User: What chemical problem does the site on this Naumovozyma glutaredoxin domain-containing protein pose?

Reply: It mixes exposed tyrosines, a proline and an isoleucine with charged side chains and loop backbone. A binder has to cover greasy surface without stranding polar groups. All structures and outcomes here come from computation, not experiment.

User: The target is: MHIPENLRLVLIIIFFTVLYYHRHKKENKMVAQETIDYVQKLIKENKIIVFAKSYCPYSIATRRTLFNDCKVPQSKALVLELDLMQDGQEIQQALLAINGQKTVPHVYIAGEFIGGNHELQQIFQSGELQKKLAPILA

The starting minibinder, 73 residues long, is: QPLNLDAFDADLARAMAAGFRRNRARFAGNPEALRQLERFEELARRGPSGEQWSEETKREYVEFYARYRDLFD

Predicted complex (target, then binder):
């Protein structure tokens, strides 16, 4: 039995297209799920957590506000400098999926997403940041 | 309202300078941005020695970072 060459080429193209699609989808799903679960665990386990980058001026300003202006002890907060971590890019992708924010910093207080430095400064100026921190610092 | 960049601690200043070095290759296609990155890397390295950034320098850095944010991410 002779199989026409054009039918063989179509089946080969379909086969590799399906393999490429399944491989690409599987890899993306696995990395995203594991990293999302990890990040959500960090948020749950840490009353104050900041996902940051060491050279980001908005991340630096956030650290200043929390640790200097609000006097949060270093022992009460976790700051992850994503640019210094092997999995920092994966964590940033997970954060985008979790809360929709592309840029650093990401500030969480008692599991609540505050946002970045702009949002943090707004609640600092209004006094709401200090109210959110009070039960943690007590 | 201006960003508060006062009082870099020594560990953060070292991390900032290391972060600049790690990102340098991403600026290779933009010589003007690379020169500015190298300037800020040197200023960050000096931070532990007690030098303070002027308010103009802080403003320039924020503007530089914002302009080239895609290269930093």
């Amino acid at each position: 039995m002779h199989i026409p060459e054009n039918l063989r080429l179509v089946l080969i193209i379909i086969f590799f297209t399906v393999l490429y699609y399944h491989r690409h989808k599987k890899e993306n799903k696995m990395v995203a799920q594991e990293t999302i679960d990890y990040v959500q665990k960090l948020i749950k386990e840490n009353k104050i957590i900041v996902f940051a980058k060491s050279y980001c001026p908005y991340s630096i300003a956030t650290r200043r506000t929390l640790f200097n202006d609000c006097k949060v002890p270093q022992s009460k907060a976790l700051v992850l400098e994503l640019d210094l971590m092997q999995d920092g890019q994966e964590i940033q992708q997970a954060l985008l999926a979790i809360n929709g924010q592309k840029t650093v910093p990401h500030v969480y207080i008692a599991g609540e997403f505050i946002g970045g430095n702009h949002e943090l400064q707004q609640i600092f100026q209004s006094g709401e940041l200090q109210k959110k921190l009070a039960p943690i610092l007590a | 309202q201006p960003l508060n960049l006062d009082a870099f601690d020594a560990d953060l200043a070292r991390a900032m300078a290391a972060g600049f070095r790690r990102n340098r290759a991403r600026f290779a296609g933009n010589p003007e941005a690379l020169r500015q990155l190298e300037r800020f890397e040197e200023l960050a390295r000096r931070g532990p020695s007690g030098e303070q950034w002027s308010e103009e320098t802080k403003r320039e850095y924020v503007e530089f970072y914002a302009r080239y944010r895609d290269l930093f991410d």

The first step changes the binder's loop: Asp6 to Glu and Ala7 to Val. Asp6 grazes target Arg64, and Ala7 rests against it. Any binding penalty?

Reply: None; the prediction is a bonus, and this becomes the reference, carrying both changes forward. The contacts stay alike, though valine may cover more of the arginine's hydrocarbon stem.

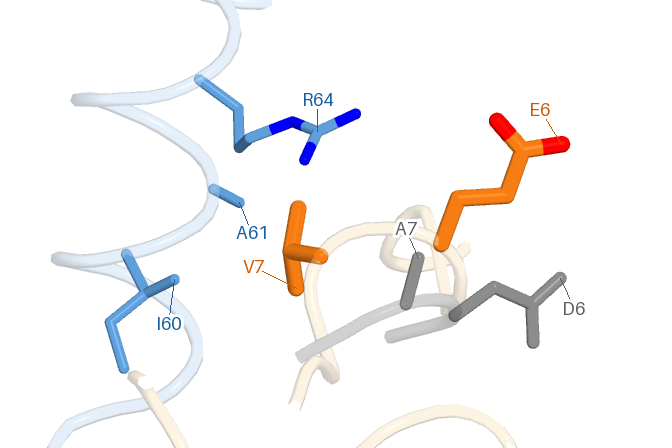
Ala7 to Val and Asp6 to Glu near target Ile60, Ala61 and Arg64, with old side chains gray, new ones orange and target residues blue. Throughout, dashed lines are the polar contacts of just the one model drawn; the text follows the consensus of the predictions, so the two can differ.

User: Would Met16 to Arg, Arg69 to Val and Phe72 to Thr hurt the binder's grip? Met16 and Phe72 lie against target Tyr55. Arg69 touches target Tyr58 and Thr103 and hydrogen-bonds to Val104's backbone.

Reply: Yes, predicted binding weakens greatly, and no reliable pose emerges. Valine cannot supply that side-chain hydrogen bond, and Tyr55 probably loses nonpolar cover.

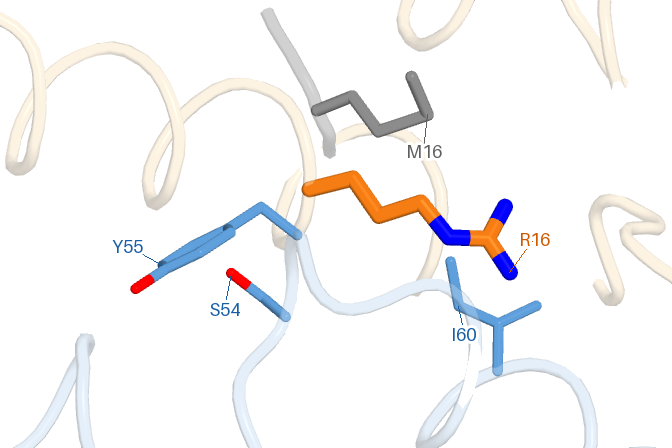
Met16 to Arg beside target Ser54, Tyr55 and Ile60.

User: Would Ala66 to Gly and Asp73 to Ile hurt how it sticks? Ala66 brushes target Tyr58, while Asp73 touches target Thr103 and has a backbone hydrogen bond with Lys53.

Reply: Yes, they're predicted to hurt. Gly66 loses contact, and Ile73 turns to target Tyr55 and Gln89, while binder Asn23 and Phe72 each lose an interaction with Tyr55. Glycine may also loosen the third helix.

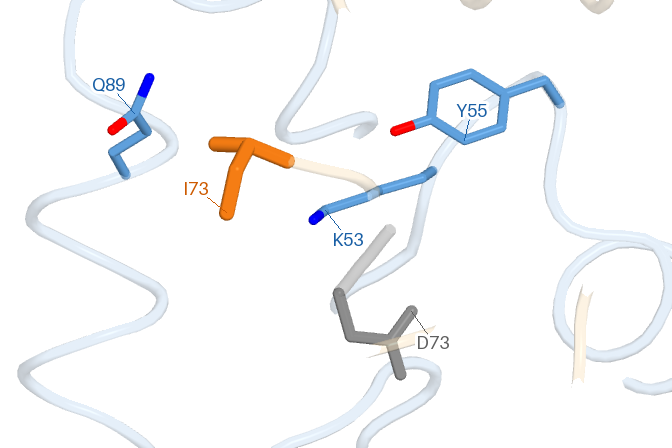
Asp73 to Ile with target Lys53, Tyr55 and Gln89.

User: Is binding gained or reduced with Leu3 to Arg, Val7 to Thr and Tyr61 to Leu? Leu3 covers target Pro57, Tyr58 and Ala61, and Val7 meets Arg64. Binder Tyr61 touches target Pro57 and hydrogen-bonds to Tyr55's backbone.

Reply: Reduced, in the model. The binder shifts, and none of the new residues holds a contact. Lost packing and the missing tyrosine hydroxyl plausibly outweigh a new salt bridge from binder Asp9 to target Arg64.

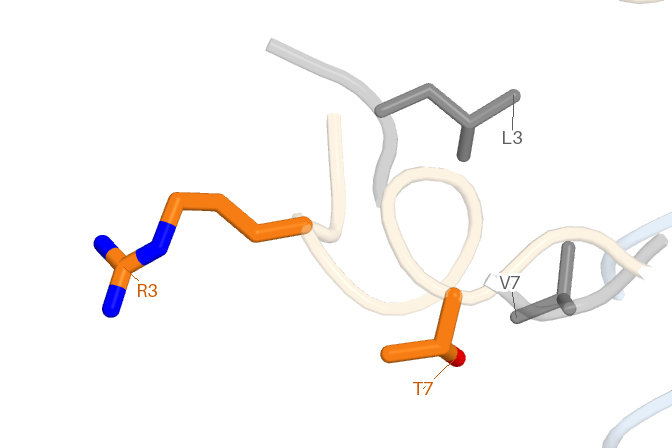
Leu3 to Arg and Val7 to Thr, with no target residue close enough to draw.

User: Are Leu3 to Val, Arg26 to Phe and Tyr65 to Arg an improvement or a regression? Leu3 sits on the target's Pro57 patch, Arg26 is near the like-charged target Lys53, and Tyr65 spans target Tyr55, Cys56, Pro57 and Tyr58.

Reply: A large predicted regression, with no trustworthy pose. Any relief of charge repulsion is probably small beside the loss of a broad aromatic contact.

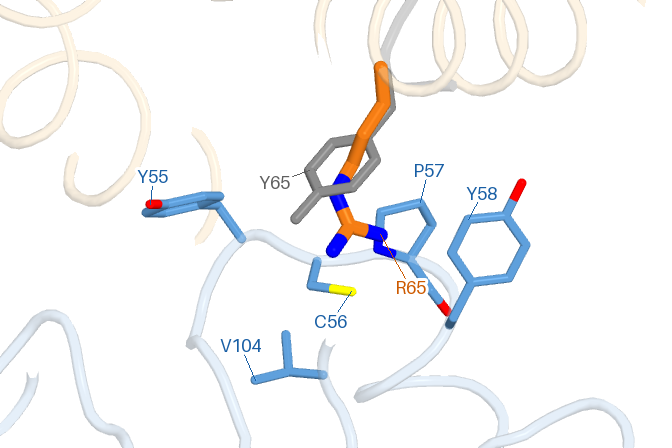
Tyr65 to Arg, overlaid on the reference pose by target Tyr55, Cys56, Pro57 and Tyr58.

User: True or false: Val62 to Phe with Arg69 to Ser binds less tightly than the reference. Val62 touches target Pro57, and Arg69 reaches target Tyr58, Thr103 and Val104.

Reply: True, as computed. Phe62 meets both Pro57 and Tyr58, but Ser69 holds nothing, and the binder moves, pulling Leu3 off those two target residues. Serine is probably too short to stand in for arginine.

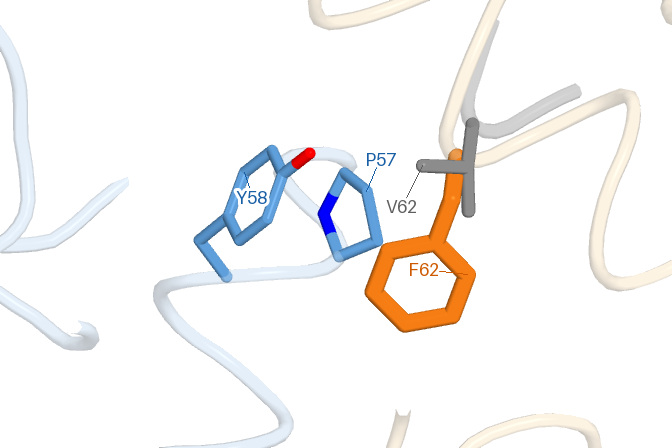
Val62 to Phe against target Pro57 and Tyr58.

User: Any penalty from Arg22 to Ala, Asn23 to Leu and Tyr65 to Met? They currently touch target Leu84, Tyr55 and the Tyr55 to Tyr58 stretch, respectively.

Reply: Yes, a heavy predicted penalty, with no dependable placement. Methionine is nonpolar but lacks a flat ring, which may matter here, although the first-helix changes could share the blame.

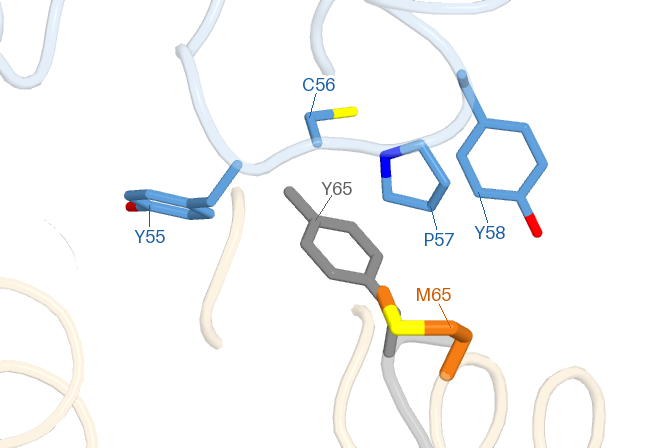
Tyr65 to Met, overlaid on the reference pose by target Tyr55, Cys56, Pro57 and Tyr58.

User: Would Leu3 to Tyr, Leu12 to Asn and Tyr65 to Arg hurt the grip? Leu3 and Tyr65 both touch target Pro57 and Tyr58, and Leu12 leans on target Ile60.

Reply: Yes, binding is expected to weaken sharply, and the pose is uncertain. Asparagine and arginine would bring polar groups to largely greasy surface.

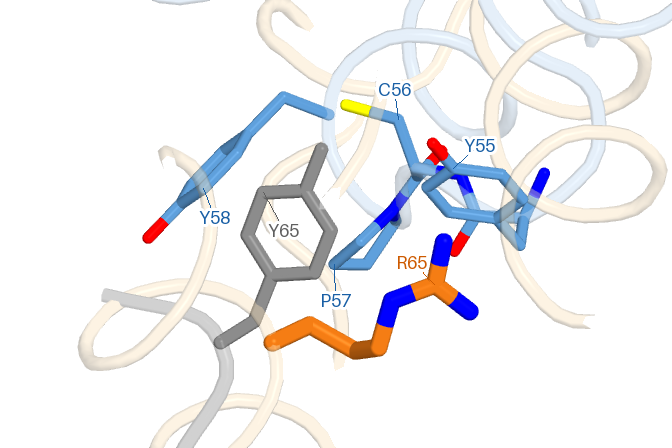
Tyr65 to Arg, superposed near target Tyr55, Cys56, Pro57 and Tyr58.

User: Would Gln1 to Glu, Gly19 to Ala and Phe72 to His hurt? Gln1 has no steady partner, and Gly19 skims target Tyr55. Phe72 lies on Tyr55, with backbone hydrogen bonds to it and target Lys53.

Reply: Yes, the model says they hurt. Glu1 stays free, Ala19 now presses on Tyr55, and His72 keeps the old interactions, so the contacts don't explain the drop.

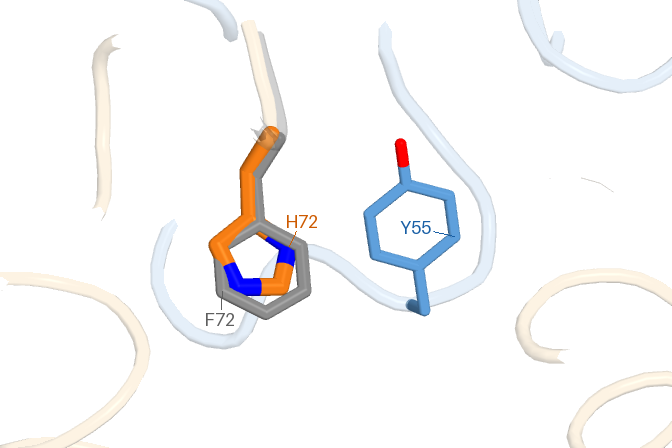
Phe72 to His beside target Tyr55.

User: Is binding gained or reduced with Arg26 to His, Arg69 to Met and Phe72 to Asp? Arg26 neighbours target Lys53, Arg69 bonds to target Val104's backbone, and Phe72 covers target Tyr55.

Reply: Greatly reduced, by prediction, and no convincing pose appears. Methionine has length but no side-chain hydrogen-bond donor, and aspartate probably makes a poor cover for a tyrosine ring.

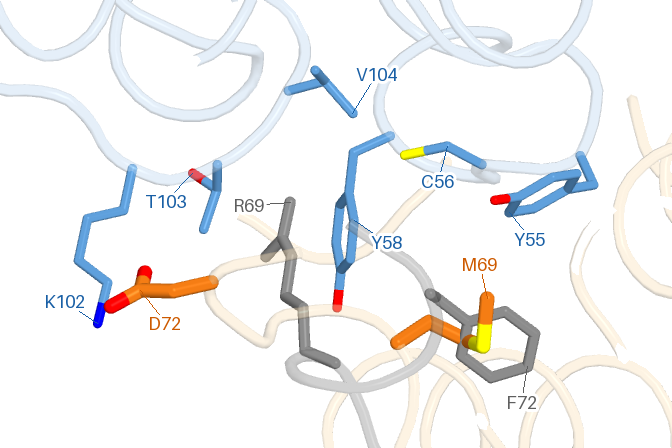
Phe72 to Asp and Arg69 to Met, overlaid near target Tyr55, Tyr58, Thr103 and Val104.

User: Improvement or regression with Leu3 to Val and Gly19 to Val? Leu3 touches target Pro57, Tyr58 and Ala61, while Gly19 just reaches target Tyr55.

Reply: A predicted regression. The shorter Val3 keeps Pro57 and Tyr58 but misses Ala61. Val19 sits against Tyr55 and may crowd it, since binder Asn23 loses its packing there and Phe72 its hydrogen bond.

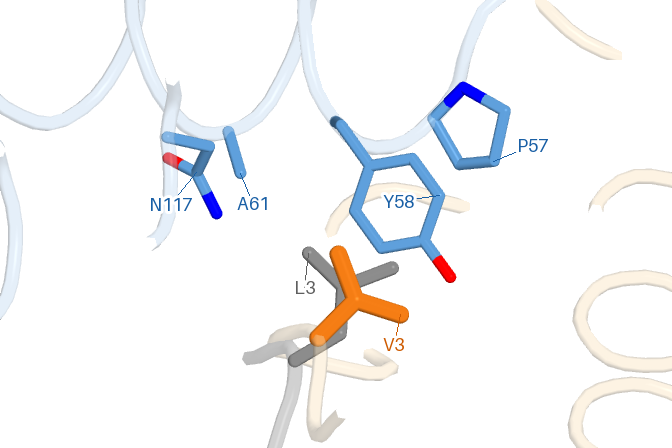
Leu3 to Val with target Pro57, Tyr58, Ala61 and Asn117.

User: True or false: Gln1 to Lys, Leu3 to Tyr and Glu6 to Ile loosen binding. Gln1 is free, Leu3 occupies the target's Pro57 patch, and Glu6 grazes target Arg64.

Reply: True, by a wide computed margin. The pose shifts, and none of the three holds the target. Tyrosine may fit poorly where leucine sat, leaving that loop unanchored.

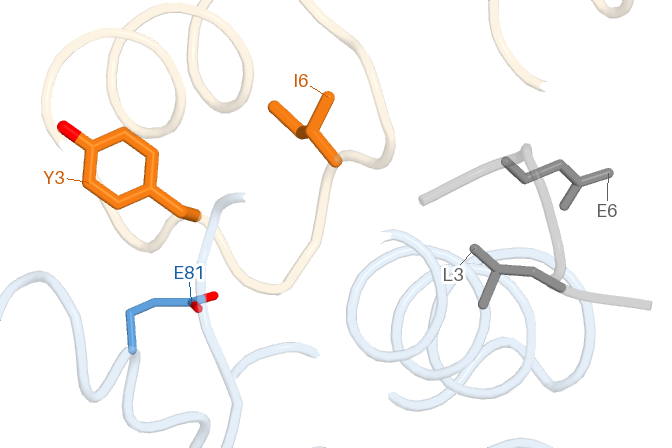
Leu3 to Tyr and Glu6 to Ile, with target Glu81.

User: Any penalty from Gln1 to Arg, Glu6 to Tyr and Asp73 to Ser? Gln1 touches nothing steadily, Glu6 brushes target Arg64, and Asp73 meets target Lys53 and Thr103.

Reply: Yes, a modelled penalty. Arg1 only skims target His118, and Tyr6 finds no partner. Ser73 has backbone bonds with Lys53 and Tyr55, but both it and binder Arg69 now miss Thr103, which may be the cost.

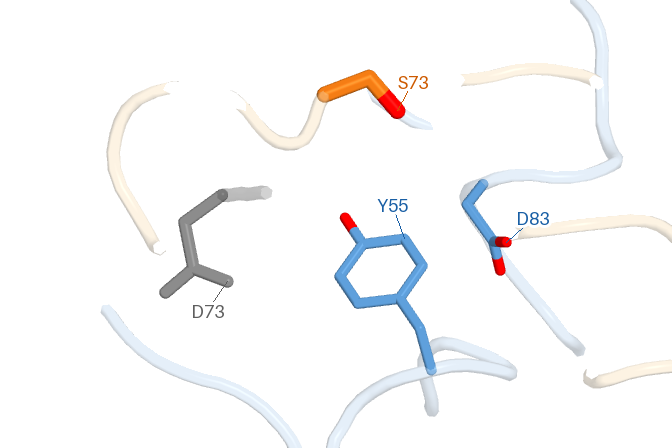
Asp73 to Ser with target Tyr55 and Asp83.

User: Would Val7 to Leu, Asp9 to Leu and Leu12 to Pro hurt the grip? Val7 rests on target Arg64, Asp9 is unpaired, and Leu12 contacts target Ile60.

Reply: Yes, predicted binding weakens. The binder shifts: Leu7 loses contact, Leu9 grazes target Gln74 and Val79, and Pro12 brushes target Arg63. Proline may distort the first helix as well as giving up Ile60.

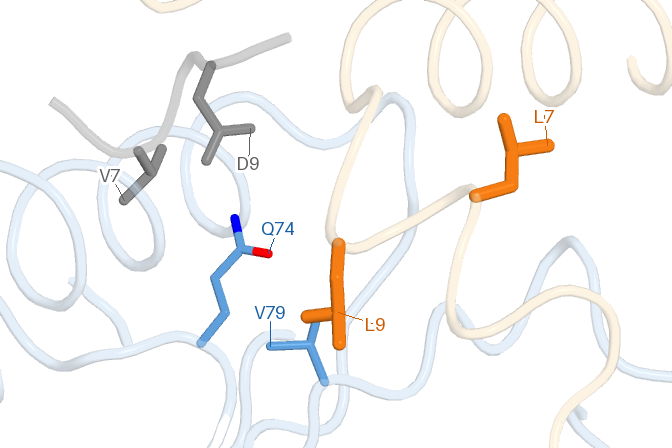
Asp9 to Leu and Val7 to Leu, with target Gln74 and Val79.

User: Would Asn23 to His, Arg26 to Tyr and Tyr65 to Leu hurt? Asn23 touches target Tyr55, Arg26 is near target Lys53, and Tyr65 lies across target Tyr55 to Tyr58.

Reply: Yes, they're predicted to hurt badly, leaving the pose unresolved. Leucine probably cannot match the ring's breadth, though the other changes may contribute.

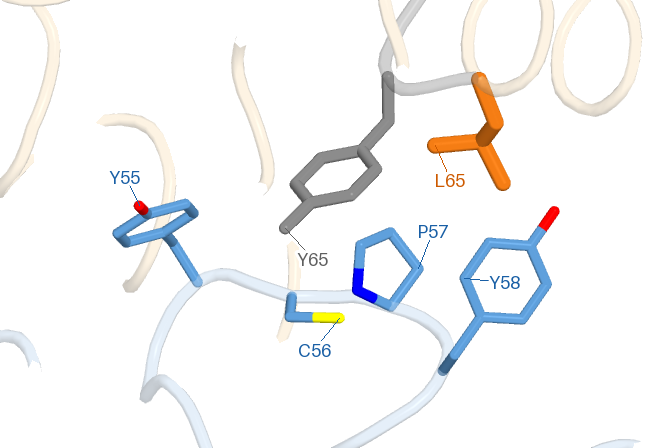
Tyr65 to Leu beside target Tyr55, Cys56, Pro57 and Tyr58.

User: Is binding gained or reduced with Ala15 to Arg, Val62 to Ile and Phe72 to Leu? Ala15 grazes target Ser54, Val62 touches target Pro57, and Phe72 lies on target Tyr55, with backbone bonds to it and Lys53.

Reply: Gained, and by a lot in the prediction, so this becomes the reference. Arg15 hydrogen-bonds to Ser54's backbone and lies along Ser54 and Tyr55. Ile62 only brushes Tyr58, and Leu72 keeps just the backbone bond to Tyr55. Binder Glu6 gains a backbone bond with target Arg64, and Asp73 reaches target Val104. Arginine's long stem and donor tip offer a plausible explanation, but no variant isolates it.

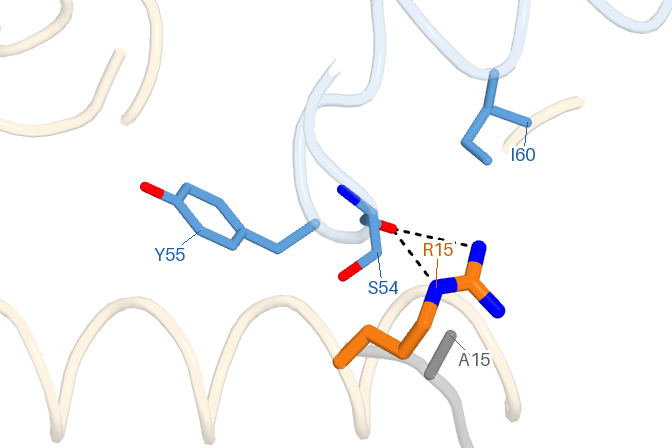
Ala15 to Arg with target Ser54, Tyr55 and Ile60.

User: Which design is best overall?

Reply: That one, predicted to bind far better than the start, with a confidently modelled interface. It carries Glu6, Val7, Arg15, Ile62 and Leu72: QPLNLEVFDADLARRMAAGFRRNRARFAGNPEALRQLERFEELARRGPSGEQWSEETKREYIEFYARYRDLLD

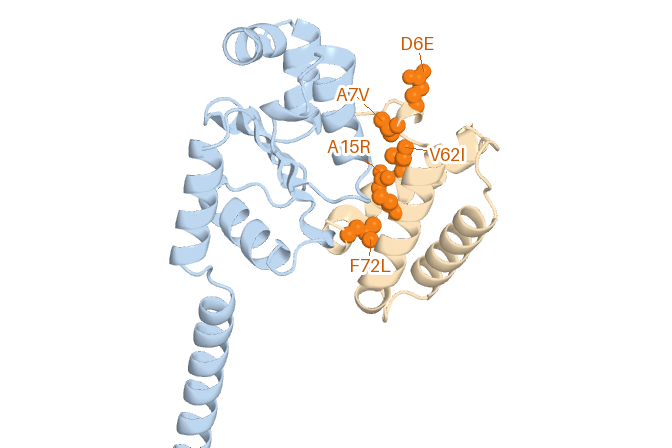
The whole final complex, with the target pale blue, the binder pale orange and side chains that differ from the start as orange spheres.

User: What does this target want from a binder?

Reply: The predictions favor nonpolar cover over target Tyr55 to Ile60, from binder Tyr65's broad ring, Leu3, Leu12 and Met16, with a compact Val7 nearby. Around that core, they favor long hydrogen-bond donors that reach target backbone: Arg15 to Ser54 and Arg69 to Val104. At the rim, binder Arg22 pairs with target Asp83, Asn23 bonds to Tyr55, and Asp73 meets Lys53, Thr103 and Val104. Position 72 can do without a ring, as leucine shows.

Variants that replace Tyr65, Arg69 or Leu3, enlarge Gly19, or put asparagine or proline at position 12 all fare worse in the predictions. Those changes look best avoided, though each comes bundled with others, so its individual cost is an inference.